A protein surface made of short strands and a protruding loop poses a mixed chemical problem. Its exposed backbone groups need hydrogen-bond partners in place of water, while its nonpolar and charged side chains each call for different neighbours. Primosomal replication protein N from Alcaligenaceae presented such a site to a 67-residue minibinder. All structures and outcomes here were computed rather than measured, with the effect of each change inferred from a prediction of the complex.

Target sequence: MNRVQLRLLLSEVQPLRYTPAGLSVLDLVLRHQSEVIEAAHPRQLDFELEARAIGEVAEALSRLELGSFIEVEGFLNSTRKDSRRLILHIQRFTVVASNSIIV

Starting binder: GMSSREEILEYLREKVEYYDIDEDYAMSAGEYAEFIREMREVIKKEFPEDVDKIKTGMDIYNFVESQ

In silico complex, binder last:
Amino acid sequence: MNRVQLRLLLSEVQPLRYTPAGLSVLDLVLRHQSEVIEAAHPRQLDFELEARAIGEVAEALSRLELGSFIEVEGFLNSTRKDSRRLILHIQRFTVVASNSIIV
Amino acid sequence: GMSSREEILEYLREKVEYYDIDEDYAMSAGEYAEFIREMREVIKKEFPEDVDKIKTGMDIYNFVESQ
Repeated sequence: MNRVQLRLLLSEVQPLRYTPAGLSVLDLVLRHQSEVIEAAHPRQLDFELEARAIGEVAEALSRLELGSFIEVEGFLNSTRKDSRRLILHIQRFTVVASNSIIV
Repeated sequence: GMSSREEILEYLREKVEYYDIDEDYAMSAGEYAEFIREMREVIKKEFPEDVDKIKTGMDIYNFVESQ
């Protein structure tokens, strides 16, 4: 099983690219901020994540404004064979209300 | 032994057969437009009656599969 669900801020979006068959490809940078409990202690999470979408999802994401707050579902893979660098493949998303804590 | 038409179809199949979305297969909008123009010129050589139907990479794929 490889399933990821995250709430993310749309930080960077590259121009759409196209496979030879004409499938849209979008590369993104997303930012996650939250607080979790780990070993009975609060931990602040703040990181950027590389992401990619294809097809209709890529086209829909390309129309969003930077700073949009989204909930994504997808899976992780390496950027290339034998790499430890990960990329999130976005399979679907929804736009959520603005994150009120961004003040 | 392959005919010119068969050679062109094999060439086109290789160009659009892979739908893998890694960086090696995706190109900019400008590069994609040029790729389509080049493929249309190849198709025009032996299939001039079909070139008007070819606007996208998916059209090329479907064309090859229909032959």

The site centred on target residues R17 to V25, where P20 and A21 formed a loop between strands. In the starting model, binder V16, Y25, M27 and F35 surrounded that proline, and the backbones of binder A26, M27 and M58 hydrogen-bonded to target R17, Y18 and A21, respectively. Every change below was made in the binder, and the starting design was the first running best.

## Mutant 1

There was reason to expect that K15->V/Y19->L/F35->V would make binding far weaker. Binder F35 had rested against target P20, K15 had grazed it, and Y19 had lacked a consistent partner. The mutant could not be placed on the target with confidence. Shrinking F35 may have uncovered the proline, but its effect was not separable from the others.

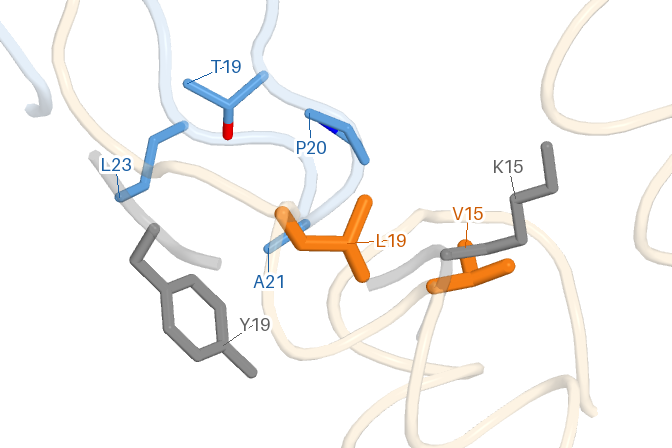
Y19->L and K15->V, overlaid on the earlier pose near target T19, P20, A21 and L23, with old side chains gray, new ones orange and target residues blue. Here and below, any dashes link polar atoms that lie close in one sampled model; some don't hold up in repeat predictions, and the text doesn't count them.

## Mutant 2

The prediction classed D20->A/T56->D/M58->R as affinity-enhancing. In the binder's loop, A20 made a backbone hydrogen bond to target T19, which D20 had only brushed. Binder A26 gained contact with target Y18 and T19, and E23 with target V25, although I21 left target I54. Position 56 stayed off the interface, and R58 kept the backbone bond to target A21. Removing a charged side chain may have let the loop settle closer. All three changes were carried forward.

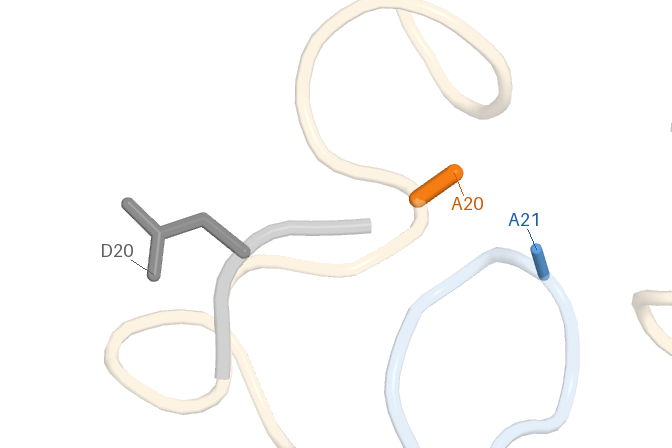
D20->A beside target A21, with the old binder overlaid on the new pose.

## Mutant 3

For I21->A/M27->A/R58->L, the model expected binding to fall sharply. Binder positions 27 and 58 kept their backbone bonds, position 21 still only skimmed target L23, and E23 gained a backbone bond to target R17. However, alanine could not reach target P20 as M27 had, suggesting that backbone pairing needed nonpolar packing alongside it.

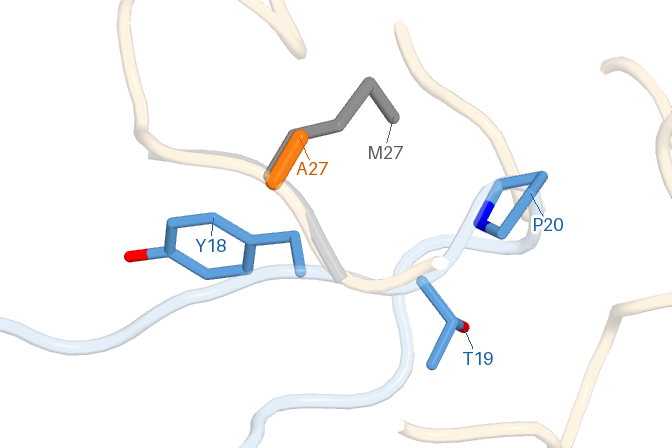
M27->A with target Y18, T19 and P20.

## Mutant 4

Next to the running best, K15->F/Y19->N/E23->R was predicted to bind less well. Binder E23 had lain against target V25 and formed a salt bridge with target R52. Arginine reversed the charge and lost these contacts, and the bond from binder A20 to target T19 also disappeared. Binder F15 and N19 both touched target P20, and Y25 and Y32 joined them, evidently without compensating.

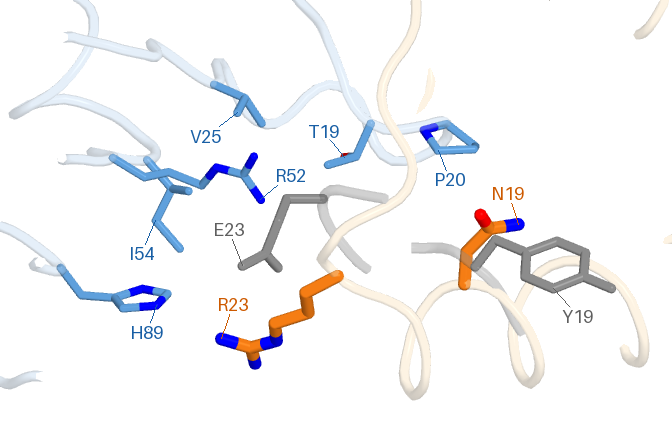
E23->R and Y19->N with target T19, P20, V25, R52, I54 and H89.

## Mutant 5

A26->R gave reason to expect far weaker binding. The binder's small alanine had nestled among target R17, Y18, T19 and V25. Arginine lost the backbone bond to R17 and the packing with Y18 and T19, and brought positive charge close to target R52. Binder A20 also lost its bond to T19. As the only change, it carried the whole penalty, probably through both bulk and repulsion.

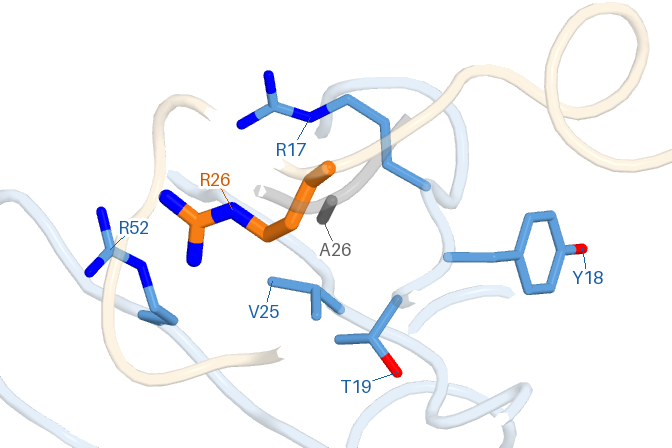
A26->R with target R17, Y18, T19, V25 and R52.

## Mutant 6

A20->P/E23->D/F35->H was predicted to be affinity-reducing. Proline, which has no backbone NH and restricts the chain's shape, lost binder position 20's bond to target T19, while A26 slipped from target Y18 and T19. Binder D23 kept the salt bridge and added a backbone bond to target R17, and H35 hydrogen-bonded to the backbone of target P20. The new polar contacts apparently did not offset the poorer loop fit.

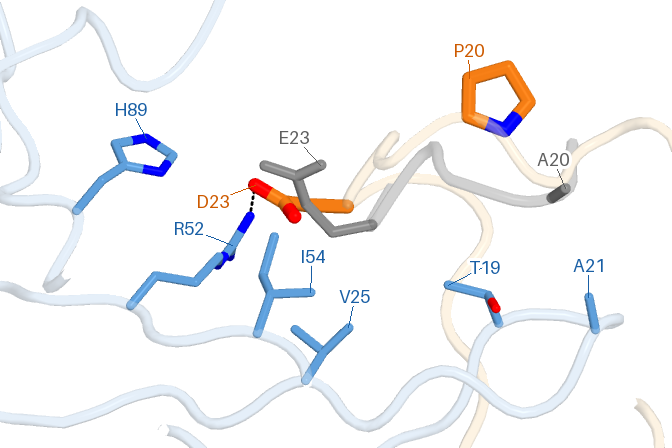
E23->D and A20->P with target T19, A21, V25, R52, I54 and H89.

## Mutant 7

With V16->T/Y25->S/F35->R, modelled binding fell steeply. Binder positions 16 and 25 touched the target only lightly before and after, while R35 lost phenylalanine's close contact with target P20. All three changes made the proline's surroundings more polar, which may have spoiled its nonpolar pocket or the binder's own core.

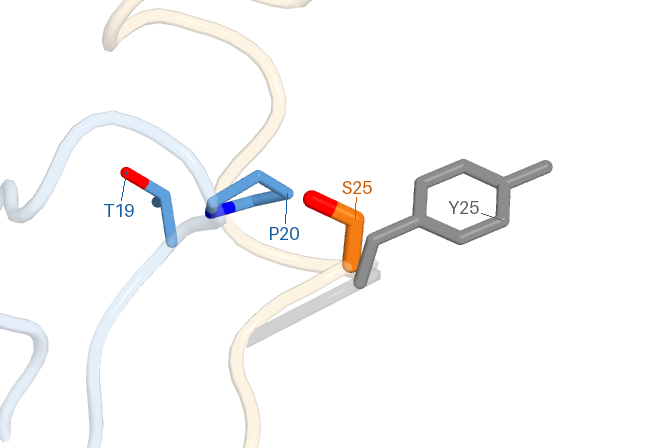
Y25->S with target T19 and P20.

## Mutant 8

Compared with the running best, A26->G/S28->A/R58->N was expected to bind much more poorly. No reliable arrangement of the complex emerged. Binder S28 had only grazed target R17, whereas A26 and R58 had made backbone bonds. Glycine removed a well-packed methyl group and added flexibility, a plausible cause that was not tested alone.

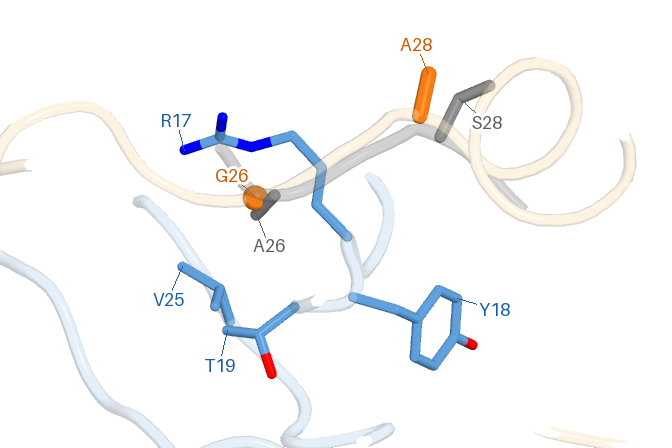
A26->G and S28->A with target R17, Y18, T19 and V25.

## Mutant 9

There were grounds to expect much weaker binding from K15->I/A20->S/M27->K. The model found no dependable placement, so new contacts could not be read. Binder K15 had been peripheral, but A20 had bonded to target T19, and M27 had paired with target Y18 while covering P20. A charged lysine there may have been costly to bury.

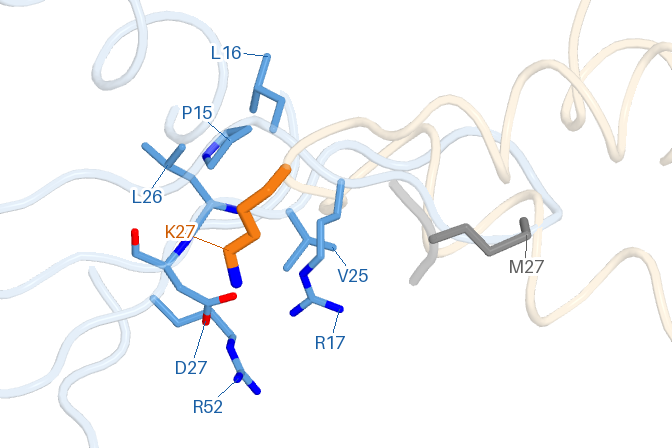
M27->K, overlaid on the earlier pose, with target residues including L16, R17, V25, D27 and R52.

## Mutant 10

Y61->L was annotated as affinity-enhancing in the prediction. Both tyrosine and leucine, in the binder's fourth helix, made only glancing contact with target A21, so the contacts did not explain the gain. The change was carried forward.

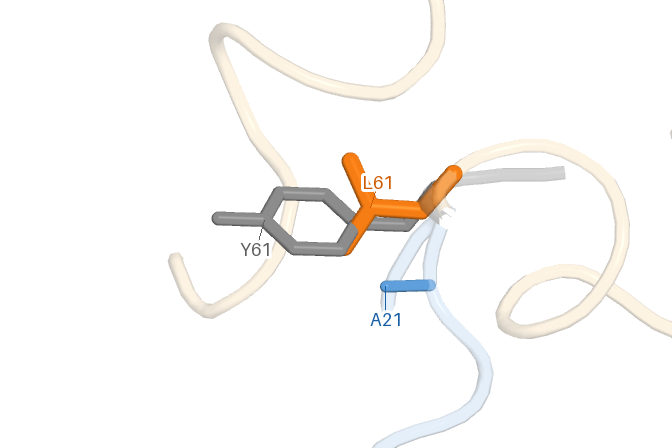
Y61->L beside target A21.

## Mutant 11

For M27->K/F35->M/G57->F, the model expected a large drop in binding. It could not position the binder with confidence. Binder M27 and F35 had both covered target P20, and G57 had sat at the edge of target P20, A21 and G22, where a phenyl ring might not fit. Lysine at position 27 had now appeared in two mutants that fared badly, though never alone.

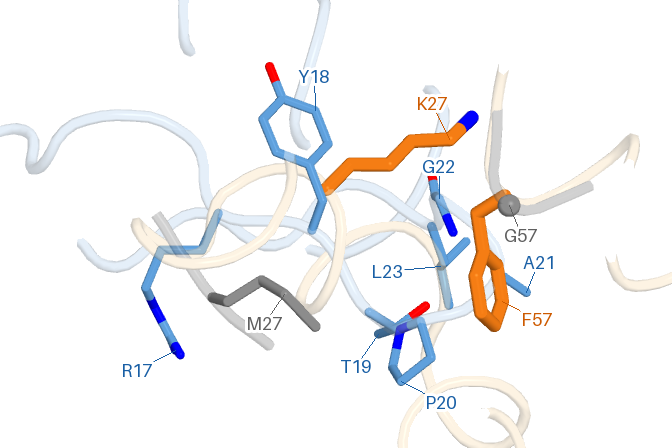
M27->K and G57->F, overlaid on the earlier pose, with target R17 through L23.

## Mutant 12

Against the running best, V16->L/A20->S/A26->T bound less well in the model. Binder L16 reached target A21 as well as P20, while T26 added a hydrogen bond, and E31 a salt bridge, to target R17. Yet S20 and T26 both lost hold of target T19, I21 left target L23, and E23 lost its bridge to target R52. Even modestly larger side chains may have displaced the loop.

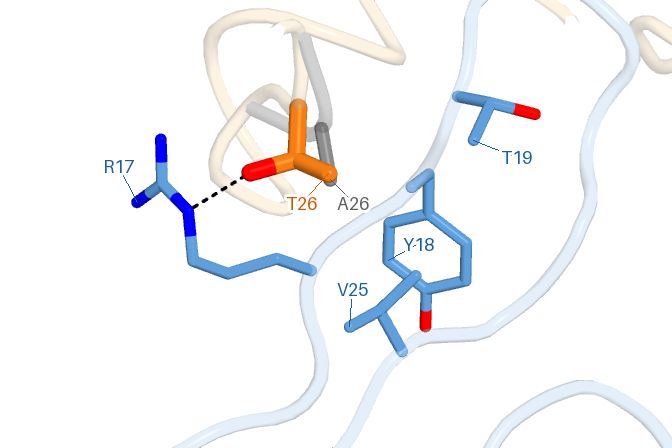
A26->T with target R17, Y18, T19 and V25.

## Mutant 13

There was reason to expect weaker binding from M27->F/A29->I/R58->K. Binder F27 and K58 reproduced their predecessors' contacts, and I29, in the second helix, pressed on target Y18, which alanine had only approached. The contacts offered no explanation for the decline.

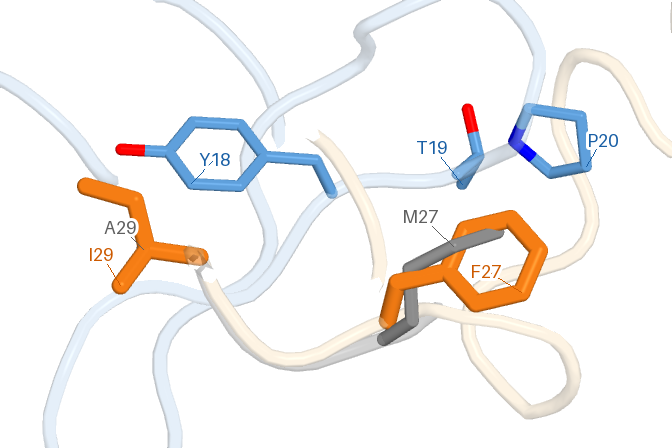
M27->F and A29->I with target Y18, T19 and P20.

## Mutant 14

The model marked I21->F/E41->A/K44->R as affinity-enhancing. Binder I21 had lain against target L23, and the broader phenyl ring covered target A21 as well. Binder A20 gained a backbone-to-backbone bond with target A21, E23 reached target I54, and Y25 closed on target P20. Positions 41 and 44 stayed away from the target, making F21 the likeliest contributor, though it was not introduced alone. All three changes were carried forward.

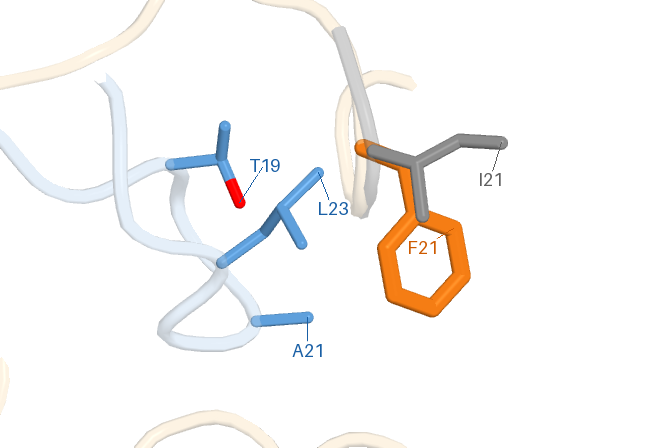
I21->F with target T19, A21 and L23.

## Mutant 15

For A20->S/F21->L/A29->P, predicted binding fell a long way. Binder S20 kept the bond to target T19 and L21 still met target L23, but both lost target A21. Binder E23 lost its salt bridge and its contact with target I54, and V16 shifted from target P20 to A21. Binder P29 gained packing on target Y18, though proline may have strained its helix.

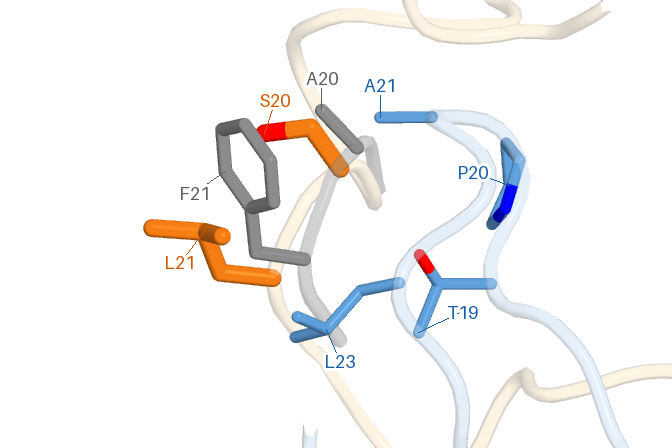
A20->S and F21->L with target T19, P20, A21 and L23.

## Mutant 16

Next to the running best, D50->Y was predicted to bind about equally well. Neither side chain, in the binder's third helix, engaged the target, consistent with a position outside the interface. The change was not kept.

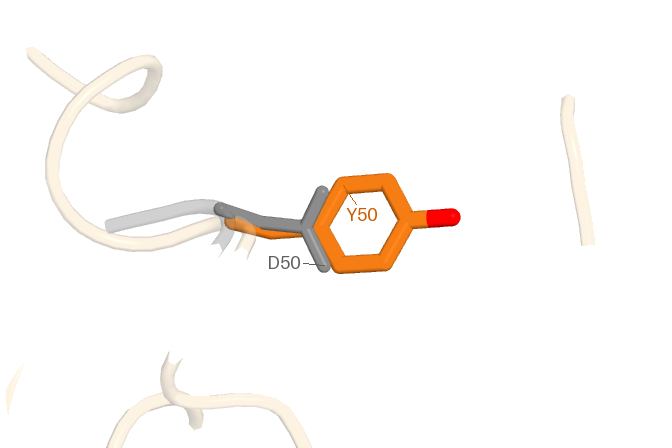
D50->Y, with no target residue near enough to be drawn.

## Mutant 17

F21->Q could be expected to make binding weaker. Glutamine still touched target L23 but no longer covered target A21. Binder A20 lost its backbone bond to that alanine, and E23 left target I54. This single change isolated the value of F21 and suggested that its ring also held neighbouring loop residues in place.

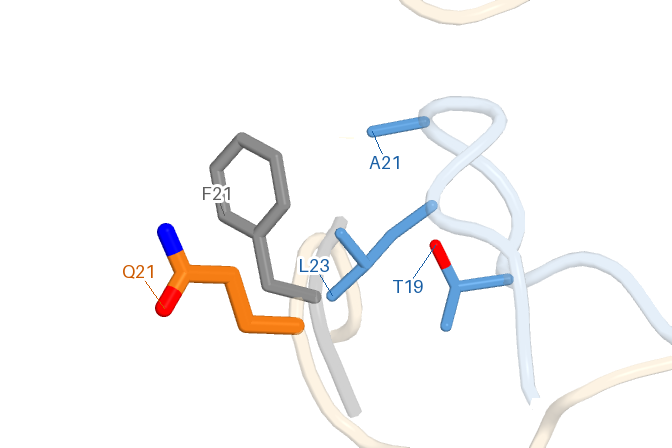
F21->Q with target T19, A21 and L23.

## Mutant 18

The computed verdict on K15->L/A29->M/F35->Y was affinity-reducing. Binder L15 packed against target P20, Y35 added a hydrogen bond to the proline's backbone, and M29 stayed marginal. Meanwhile, binder V16 and Y25 lost the proline, and E23 lost target I54. The new contacts seemed to displace existing ones.

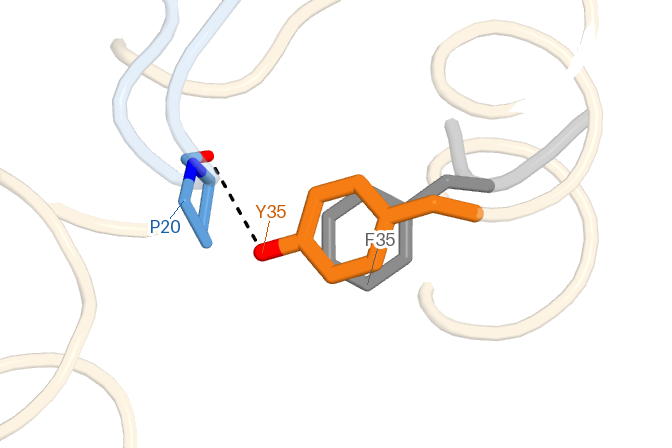
F35->Y with target P20.

## What the predictions favor

The best design was mutant 14, carrying D20->A/I21->F/E41->A/K44->R/T56->D/M58->R/Y61->L. Its interface was modelled with confidence, and its predicted binding was far stronger than that of the starting design.

Final binder: GMSSREEILEYLREKVEYYAFDEDYAMSAGEYAEFIREMRAVIRKEFPEDVDKIKDGRDILNFVESQ

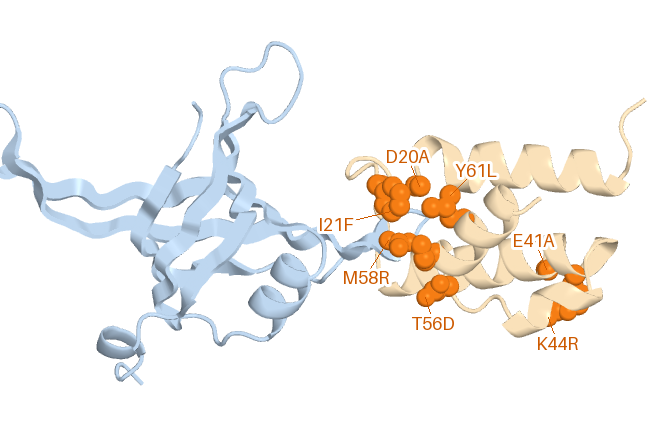
The final complex, with the target pale blue, the binder pale orange and side chains that differ from the start as orange spheres.

The predictions favored a close-fitting binder loop, with backbone bonds from A20 to target T19 and A21, from A26 to target R17, and from M27 to target Y18. Binder R58 added a backbone bond to target A21, while Y32 lay over target Y18 and G22. Binder V16, Y25, M27 and F35 gave target P20 a largely nonpolar enclosure.

Among side chains, the models preferred small alanines at binder positions 20 and 26, an aromatic ring at 21 across target A21 and L23, and an acid at 23 facing target R52. Leucine beat tyrosine at 61 for reasons that remained unclear. The evidence was most direct at 21, 26 and 61, where single changes were tested. The predictions argued against bulk or positive charge at 26 and glutamine at 21 and, more tentatively, against positive charge at 23, shrinking or charging 27 or 35, and adding hydrogen bonds at the expense of the loop's fit.